Mutating an antibody Fv against a DUF5071 domain-containing protein

The target, a DUF5071 domain-containing protein from Hyphomicrobiales: MFDARSLVPRDKHDVAALSGIESAGYPAIAPILDDLLAWTADGNWPIAPPLARFLVTLGTPIVDPVSRVLRGDDSPQKYFCFQLIVEKLSIEVVAALEGDLRKLADQPSKADQLEGVDELAREALQRLHS

The starting Fv: VH: QVQLQESGPGLVKPSETLSLTCTVSGFSVSDGRKHWVRQAPGKGLEWLGVITKDGVTAYNTPFTSRLTISVDTSKNQFSLKLSSVTAADTAVYYCARTAGNGIKHWGQGTLVTVSS VL: EIVLTQSPDFQSVTPKEKVTITCRASQSVGAYLHWYQQKPDQSPKLLIKHNNELESGIPSRFSGSGSGTDFTLTINSLEAEDAATYYCQQSSSAVPTFGQGTKLEIK

Predicted structure:
């Protein structure tokens, strides 16, 4: 039986894992989307840019995993989630994140402010309402 | 369109307070992360500190007891005060701004000499 | 404090050639490594952000690469206008630091 957890990259250099992830596609990978998103947490990891490009193509299915990152406390991961994913999503998909974006813009933690996450959230909100 | 301009005295006596102002245009001074960076003559760049939209500051360790960065939104300015200066504080002082990634916008710099 | 050590301190370079400048961090800085160019009597200019992202308006002959603690700025086919001092800067900690600088002069 195919186990989606076997598709999760084993380390930051496991770029080969991407072909299996892409071939399985959505909805087969739905149970591992949070694990996949975690491998985009640092844009310098070899796996992160190509994996993020694939996750962007999913559209609406990526909303809840992204929302969980944005509500978390890992400011560097939030920064890369914006750089690699949120900035590349369609306006329709970004609109589903509006509540999370407003919270980051209006009530940023000190760490998020020093990382510039609040600034990225405000830019995303401007895209929604321009 | 985004512009930053340093202003303040070019000469400060030892033991006194160096006070500089950065006047910004093309954006609200409350937006972005605002930095001060200096460069002693013939030397490299030294980051001094930053202030965010909500007034959160971080200062370079050697300066934590002497440095204050503040914002005046009514004048669209942010400021640096460095107390108890010595000749070692002689440098070109830059105000600068991060917008998104990296420190993208820089003022022209102003030379401050600490001398009797 | 994260110390950034650049190599070389100075390099005399020939136009059209490939130039590399290295930056080594005392501990991992992730993606938070940026490159600046500073010409005499001018303010620093951001070239590359987050290791490998070229700033808008910067010529494509500039590129960044590396990982963890070892980073490289490459100028592919140097031009005379590229004579300047280059700085790396980390922003992975609350206290950013700059490398000591690398000065490039035209032969």
């Amino acid at each position: 039986m195919f186990d989606a957890r076997s598709l999760v990259p084993r380390d930051k250099h496991d770029v080969a894992a991407l072909s299996g992830i892409e071939s399985a596609g959505y909805p087969a990978i739905a149970p591992i989307l949070d694990d996949l998103l975690a491998w985009t947490a640092d844009g310098n990891w070899p796996i992160a840019p190509p994996l993020a490009r694939f996750l962007v193509t999913l559209g609406t299915p990526i909303v809840d995993p992204v929302s969980r990152v944005l509500r978390g406390d890992d400011s560097p991961q939030k920064y890369f989630c914006f750089q690699l994913i949120v900035e590349k999503l369609s306006i329709e998909v970004v609109a589903a994140l509006e509540g999370d974006l407003r919270k980051l813009a209006d009530q940023p933690s000190k760490a998020d402010q020093l990382e510039g996450v609040d600034e990225l959230a405000r830019e995303a909100l401007q895209r929604l309402h321009s | 369109q985004v512009q930053l301009q340093e202003s303040g005295p070019g000469l400060v006596k030892p033991s006194e307070t160096l006070s500089l102002t950065c006047t910004v245009s093309g954006f609200s001074v409350s937006d972005g992360r605002k930095h001060w960076v200096r460069q002693a003559p013939g030397k490299g760049l030294e980051w001094l500190g930053v202030i965010t939209k909500d007034g959160v500051t971080a200062y370079n360790t050697p300066f934590t007891s002497r440095l204050t960065i503040s914002v005046d939104t009514s004048k669209n300015q942010f400021s640096l005060k460095l107390s108890s200066v010595t000749a070692a504080d002689t440098a070109v002082y830059y105000c600068a701004r991060t917008a998104g990634n990296g420190i993208k916008h820089w003022g022209q710099g102003t030379l401050v000499t600490v001398s009797s | 404090e994260i110390v950034l050590t650049q190599s070389p301190d100075f390099q005399s370079v020939t136009p059209k050639e490939k130039v590399t400048i290295t930056c080594r961090a005392s501990q991992s800085v992730g993606a938070y490594l940026h490159w600046y160019q500073q010409k005499p009597d001018q303010s620093p200019k951001l070239l590359i952000k987050h290791n490998n992202e070229l700033e808008s308006g910067i010529p494509s002959r500039f590129s960044g690469s590396g990982s963890g603690t070892d980073f490289t700025l490459t100028i592919n086919s140097l031009e005379a206008e590229d004579a300047a001092t280059y700085y790396c800067q980390q922003s992975s900690s609350a206290v950013p630091t700059f490398g000591q600088g690398t000065k490039l002069e035209i032969k």

The site is mostly helical. It includes the target's Asp42 to Asn44 loop, a patch formed by Pro76, Tyr79, Phe80 and Gln83, and a stretch from Ala105 to Arg122 where Gln113 and Leu114 lie among charged residues. The starting Fv has no well-defined position on the target.

All structures and binding effects here are computed, and nothing has been measured. Residues are numbered sequentially along each chain, not by an antibody scheme. Each mutant is made from, and compared with, the best design so far, the incumbent.

1. Heavy-chain V56I/G100L lowers predicted affinity. Both mutations add hydrophobic bulk, in CDR-H2 and CDR-H3 respectively. Neither design can be placed reliably on the target, so contacts cannot explain the difference, and the starting Fv remains the incumbent.

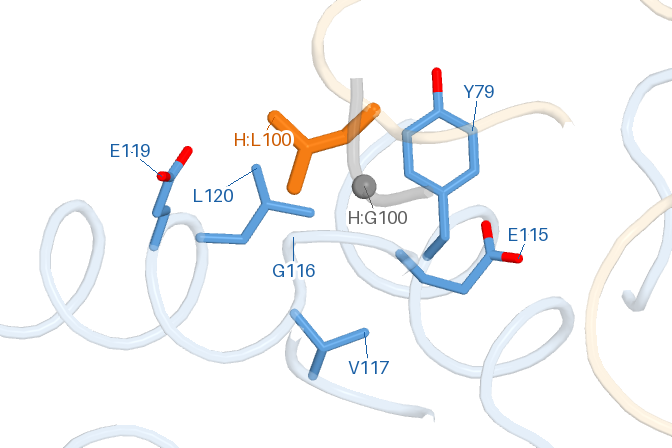
Heavy-chain G100L near target Tyr79, Glu115 and Glu119, with the old side chain in gray overlaid on the new pose, the new one in orange and the target in blue. Dashes in these pictures mark polar contacts in a single prediction; the text counts only contacts that most of the models share.

2. With heavy-chain K53R/A99V, predicted binding is improved, and both mutations are kept. The Fv now takes up a defined position. Its Arg53, in CDR-H2, rests against target Arg122 despite their shared charge; flat guanidinium groups can stack, which may make arginine more suitable than lysine here. Heavy-chain Val99, in CDR-H3, makes no consistent contact but could shape its loop, so either mutation may be responsible.

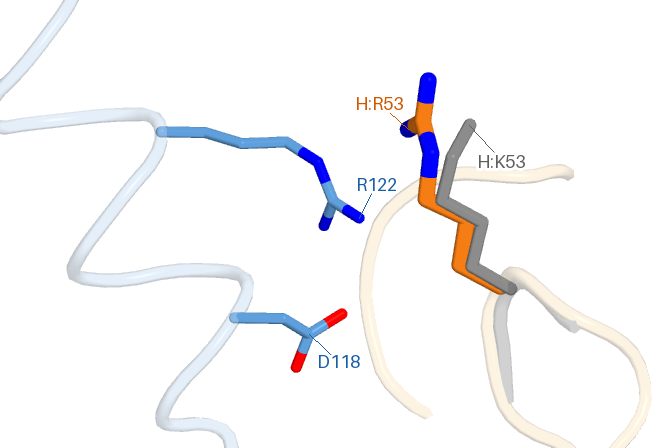
Heavy-chain K53R beside target Asp118 and Arg122.

3. Heavy-chain T52I/V56L is expected to be a much weaker binder and is dropped. In the incumbent's CDR-H2, Thr52 hydrogen-bonds to target Gln113 and touches Leu114, while Val56 lies against target Lys110 and Leu114. The mutant loses its defined placement. Isoleucine has no hydroxyl to offer the glutamine, a plausible cause, though the larger leucine may also fit poorly.

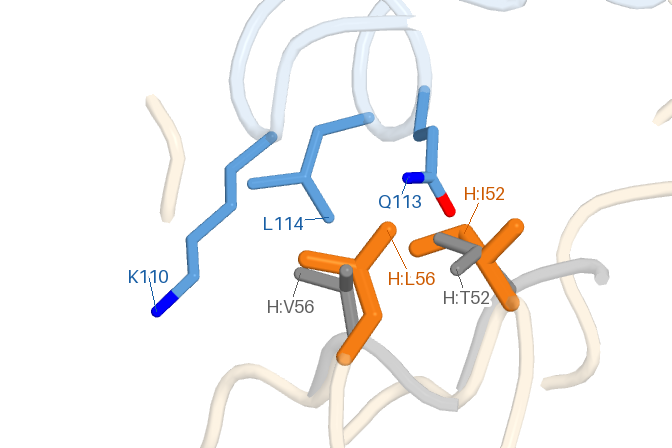
Heavy-chain T52I/V56L laid onto the earlier pose, with target Lys110, Gln113 and Leu114.

4. For heavy-chain T52I/G100N, the predicted effect is strongly negative. The Fv's position again becomes uncertain. Heavy-chain Gly100 only grazes target Glu119 in the incumbent, although a side chain there could strain CDR-H3. Suspicion falls on T52I, shared with the previous mutant, but neither pair isolates it.

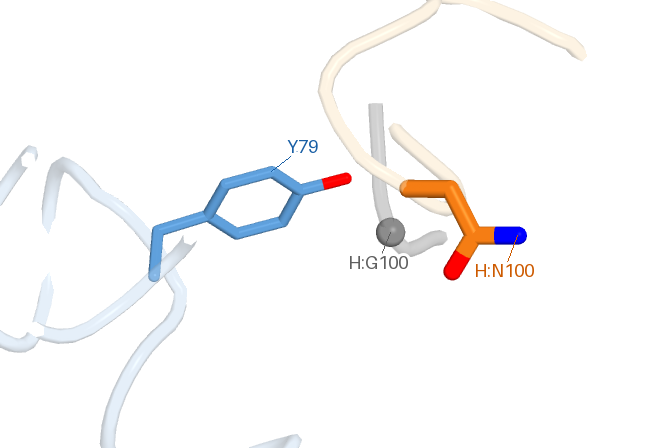
Heavy-chain G100N laid onto the earlier pose, near target Tyr79.

5. Heavy-chain R33L with light-chain E53N gives far lower predicted affinity. In the incumbent, Arg33 of CDR-H1 forms a salt bridge with target Glu119 and a hydrogen bond to the Leu114 backbone, and Glu53 of CDR-L2 bonds to target Gln83. The mutant has no reliable placement. Leucine can supply neither the arginine's charge nor its side-chain hydrogen bonding, which probably matters on this acidic stretch, though the light-chain mutation may contribute.

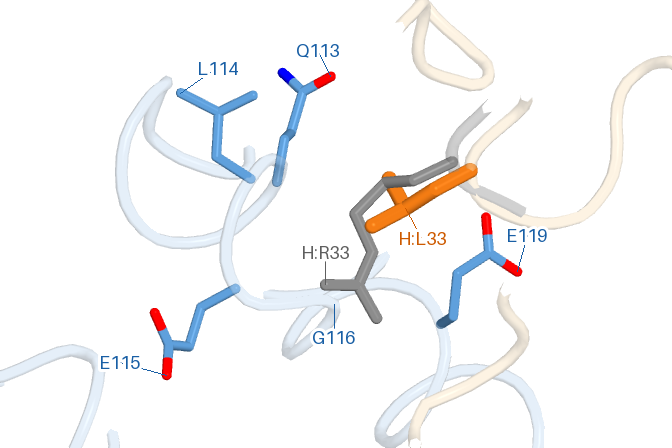
Heavy-chain R33L with target Leu114, Glu115 and Glu119.

6. Heavy-chain D54Y with light-chain N52Q raises predicted affinity and becomes the incumbent. Asp54 in CDR-H2 contacts only target Gln113. Tyrosine reaches further, lying against Pro108 as well and hydrogen-bonding to Arg122 and the Ala105 backbone. A ring with a polar tip seems well matched to this mixed surface. In CDR-L2, Gln52 gives up the asparagine's faint contact with target Asn44, while elsewhere light-chain Ala31 meets target Phe80. The tyrosine is the likelier contributor, but it is not tested alone.

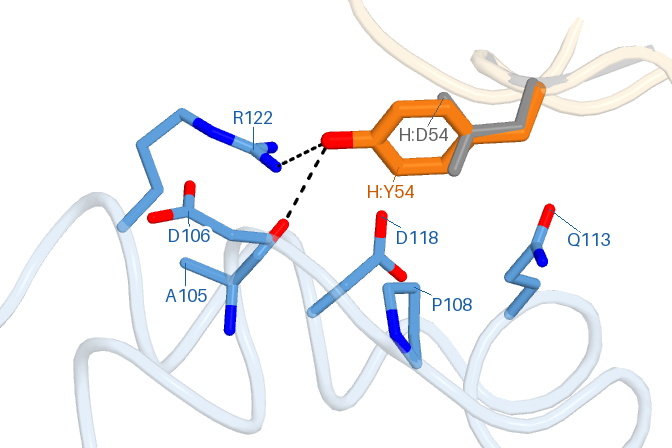
Heavy-chain D54Y among target Ala105, Pro108, Gln113 and Arg122.

7. The predicted effect of heavy-chain N101K/G102A is positive, and the pair is carried forward. Asn101 in CDR-H3 hydrogen-bonds to target Tyr79. Lysine stays against that ring and trades the bond for a salt bridge with target Glu115, while heavy-chain Ala102, like the glycine, has no lasting contact. The charge pairing may outweigh the losses elsewhere: heavy-chain Ala58 leaves target Leu114, and light-chain Tyr32 loses its bond to the target's Pro76 backbone.

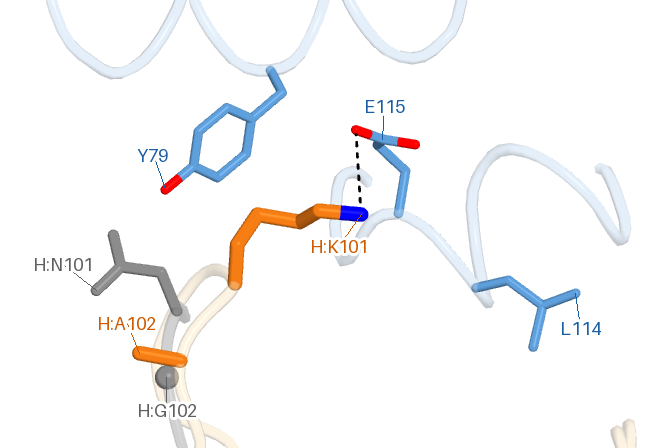
Heavy-chain N101K/G102A with target Tyr79, Leu114 and Glu115.

8. Predicted binding is reduced by heavy-chain T52H/R53Y. Tyrosine still leans on target Arg122 and removes the like-charge pairing, but histidine loses the threonine's hold on Gln113. The Fv shifts, and heavy-chain Tyr54 leaves target Ala105 and Pro108. New contacts with target Tyr79, Gln83 and Glu123 apparently do not compensate.

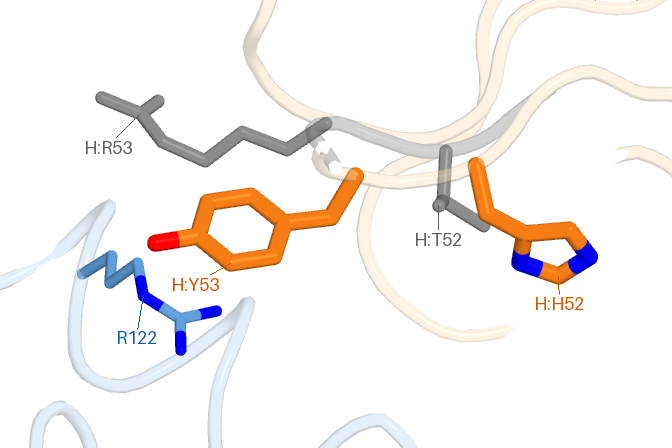
Heavy-chain T52H/R53Y near target Arg122, with the old binder laid onto the new pose.

9. Heavy-chain I103L leaves predicted binding essentially unchanged and is not kept. Neither isomer engages the target from this CDR-H3 position. The backbones of light-chain Ala31 and Gly66 gain hydrogen bonds to target Asp42 and Asn44 respectively, without evident benefit.

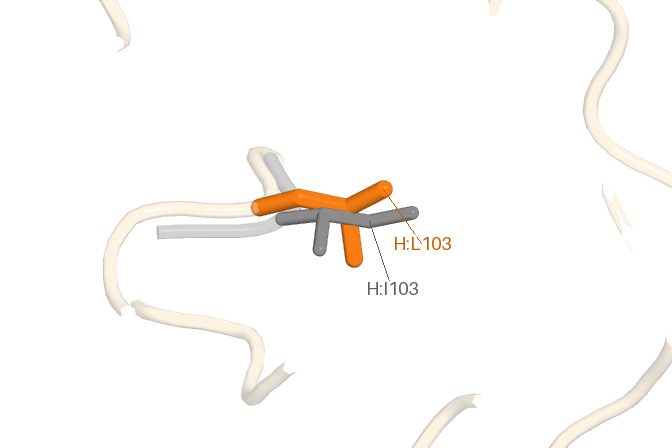
Heavy-chain I103L, with no target residue near enough to draw.

10. Heavy-chain T52N, on its own, is expected to be a weaker binder. Asparagine is polar, yet it does not retain the contact with target Gln113. The Fv moves, heavy-chain Arg33 loses its hydrogen bonds with target Leu114 and Glu119, and heavy-chain Tyr54 its bond to Ala105, although contacts form elsewhere. This single mutation suggests that threonine's compact shape and hydroxyl help seat the neighbouring residues.

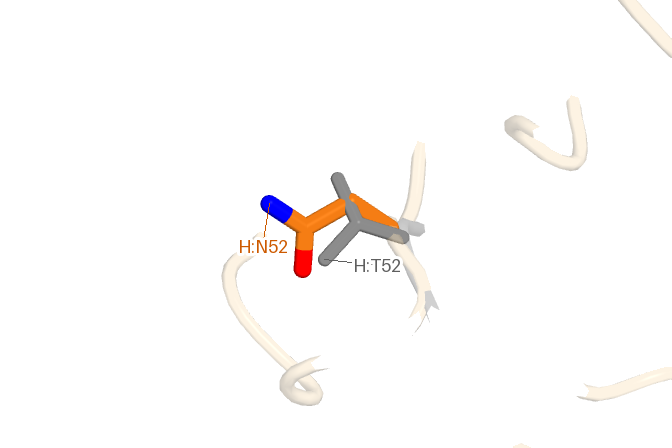
Heavy-chain T52N, with the old binder laid onto the new pose and no target residue in range.

11. Predicted affinity is higher with light-chain P96W, which becomes the incumbent. Neither residue at this CDR-L3 position makes persistent contact with the target, so the effect is presumably indirect. Heavy-chain Lys101 and light-chain Ala31 gain backbone hydrogen bonds to target Tyr79 and Asp42 respectively, and light-chain Asn51 settles against target Asn44. This part of CDR-L3 commonly meets the heavy chain, where a large ring might brace the binding loops.

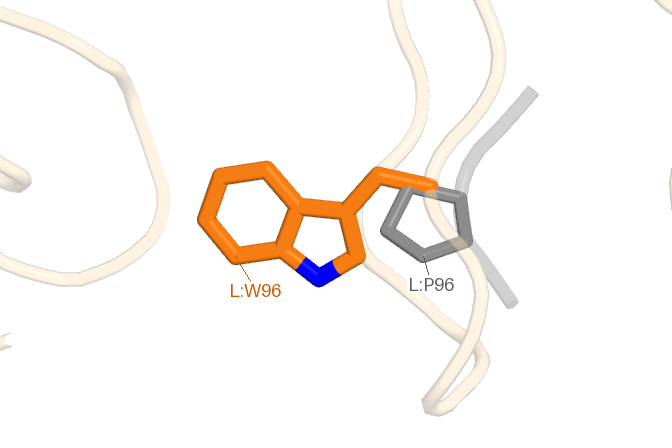
Light-chain P96W, with no target residue close enough to show.

12. Light-chain G30Y/Y32R has a roughly neutral predicted effect, so the incumbent stays. Tyr32 in CDR-L1 nestles among target Pro76, Tyr79 and Phe80 and hydrogen-bonds to Glu115. Arginine keeps the aromatic contacts and forms a salt bridge with Glu115, while the new Tyr30 touches target Asp42 and Phe80. However, heavy-chain Lys101 switches from target Glu115 to Glu87 and loses its bond to Tyr79, so gains and losses may cancel.

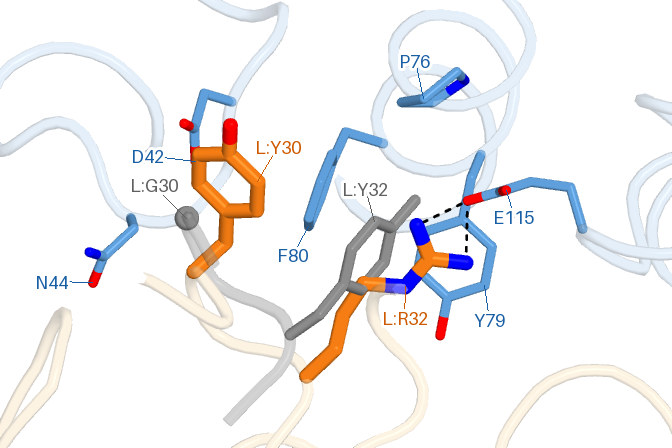
Light-chain G30Y/Y32R with target Asp42, Tyr79, Phe80 and Glu115.

13. Combining heavy-chain T52N with light-chain Y32F reduces predicted binding. Phenylalanine stays on target Tyr79 and Phe80 but loses Pro76 and, lacking a hydroxyl, the bond to Glu115. Asparagine again lets go of target Gln113, and heavy-chain Tyr54 leaves Ala105 and Pro108. Since T52N is already unfavourable alone, the cost of the missing tyrosine hydroxyl is uncertain.

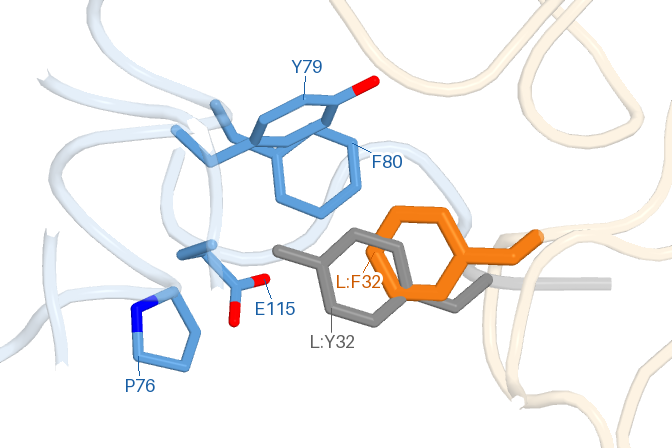
Light-chain Y32F among target Pro76, Tyr79, Phe80 and Glu115.

14. Heavy-chain G100L with light-chain Y32N has a large negative predicted effect. The small asparagine hydrogen-bonds to target Tyr79 but no longer reaches Pro76, Phe80 or Glu115, and the light chain also loses contacts with target Gly43 and Asn44. Leucine finds target Glu123. Uncovering the aromatic patch is a likely cost, though G100L also appears in the unfavourable first mutant.

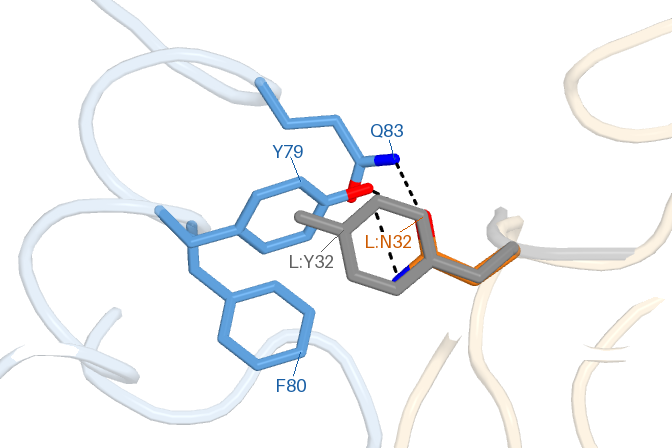
Light-chain Y32N with target Tyr79, Phe80 and Gln83, the old binder laid onto the new pose.

15. Heavy-chain V56D with light-chain N51H is expected to bind more weakly. Valine fits against target Lys110, Gln113 and Leu114, whereas aspartate offers only a salt bridge to Lys110. Nearby, heavy-chain Thr52 and Tyr54 lose their bonds to target Gln113 and Ala105. In CDR-L2, histidine replaces a hydrogen bond to target Asn44 with a glancing touch. The new charge pair seems poor compensation, but either mutation could drive the decline.

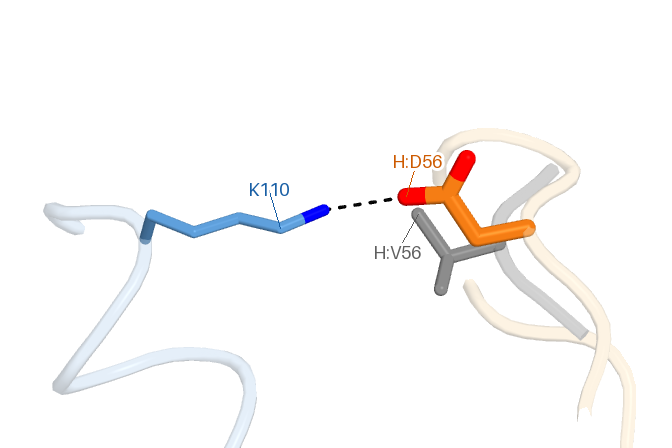
Heavy-chain V56D beside target Lys110, with the old binder laid onto the new pose.

16. For heavy-chain R33K with light-chain Y32W, predicted affinity is much lower. Lysine preserves the salt bridge with target Glu119 but not the hydrogen bonds that arginine makes to that residue and the Leu114 backbone. Tryptophan covers the same target residues as tyrosine without bonding to Glu115. Keeping charge and aromatic character is apparently insufficient when hydrogen-bond geometry changes, although the two mutations cannot be separated.

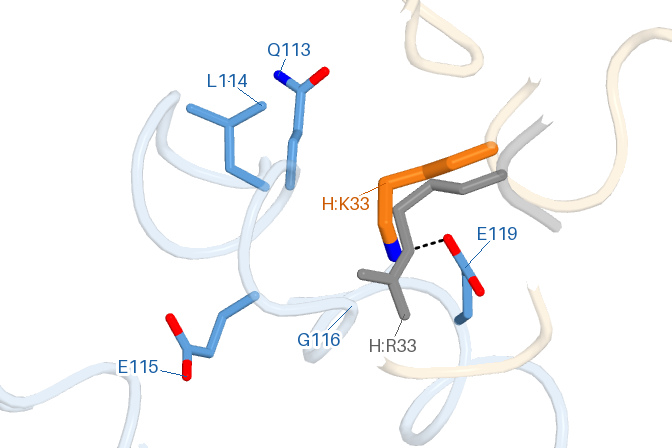
Heavy-chain R33K with target Leu114, Glu115 and Glu119.

17. Heavy-chain Y54N/G100A reduces predicted binding. Asparagine touches only target Gln113, giving up Ala105, Pro108 and Arg122, while alanine merely brushes Tyr79 and Gln83. This roughly reverses the contacts gained with D54Y and supports the idea that the position needs tyrosine's reach.

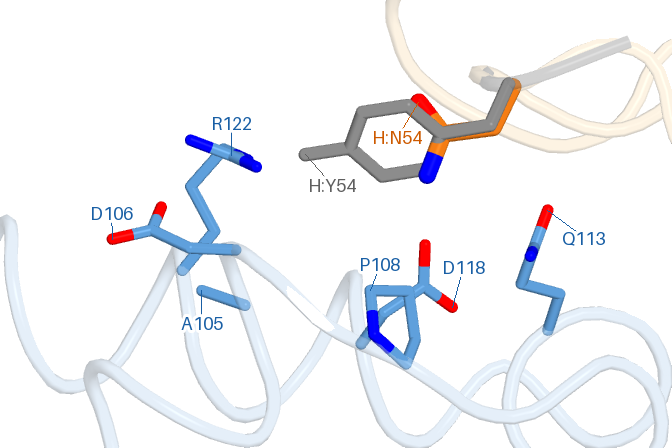
Heavy-chain Y54N among target Ala105, Pro108, Gln113 and Arg122.

The best design is mutant 11, carrying heavy-chain K53R/D54Y/A99V/N101K/G102A and light-chain N52Q/P96W. Its predicted binding is far better than that of the starting Fv, and its interface is modelled with confidence.

Its sequence: VH: QVQLQESGPGLVKPSETLSLTCTVSGFSVSDGRKHWVRQAPGKGLEWLGVITRYGVTAYNTPFTSRLTISVDTSKNQFSLKLSSVTAADTAVYYCARTVGKAIKHWGQGTLVTVSS VL: EIVLTQSPDFQSVTPKEKVTITCRASQSVGAYLHWYQQKPDQSPKLLIKHNQELESGIPSRFSGSGSGTDFTLTINSLEAEDAATYYCQQSSSAVWTFGQGTKLEIK

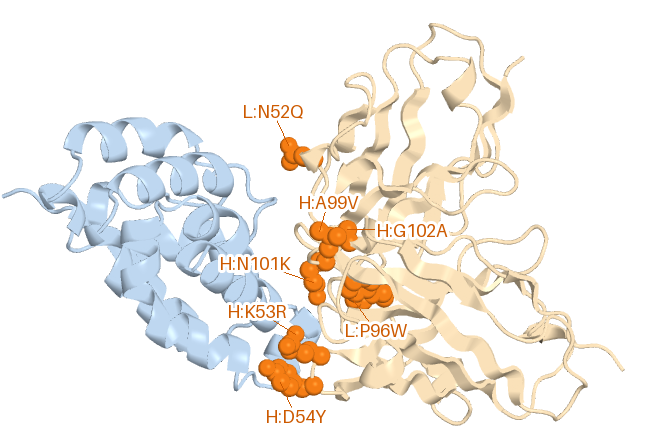
The final complex, with the target in pale blue, the Fv in pale orange and the side chains that differ from the start as orange spheres.

On the heavy chain, the predictions favor positive side chains facing the target's acids: Arg33 at Glu119 and the Leu114 backbone, and Lys101 at Glu115 and Tyr79. In CDR-H2 they favor a small hydroxyl at Thr52 for target Gln113, a long, polar-tipped aromatic at Tyr54 for Ala105, Pro108 and Arg122, and a compact hydrophobe at Val56 for Lys110 and Leu114. Heavy-chain Arg53 is accommodated beside target Arg122 despite its charge.

On the light chain, they favor a large residue at position 32 that covers target Tyr79 and Phe80 while bonding to Glu115: tyrosine, or comparably arginine alongside G30Y. Light-chain His50 bonds to target Tyr79, and light-chain Ala31, Asn51, Gln52 and Gly66 hold the target's Asp42 to Asn44 loop in the final model. Light-chain Trp96 appears to help from behind the interface.

The clearest change to avoid is replacing heavy-chain Thr52. Evidence from paired mutations also argues against replacing heavy-chain Arg33 or Val56, enlarging heavy-chain Gly100, and shortening heavy-chain Tyr54 or light-chain Tyr32.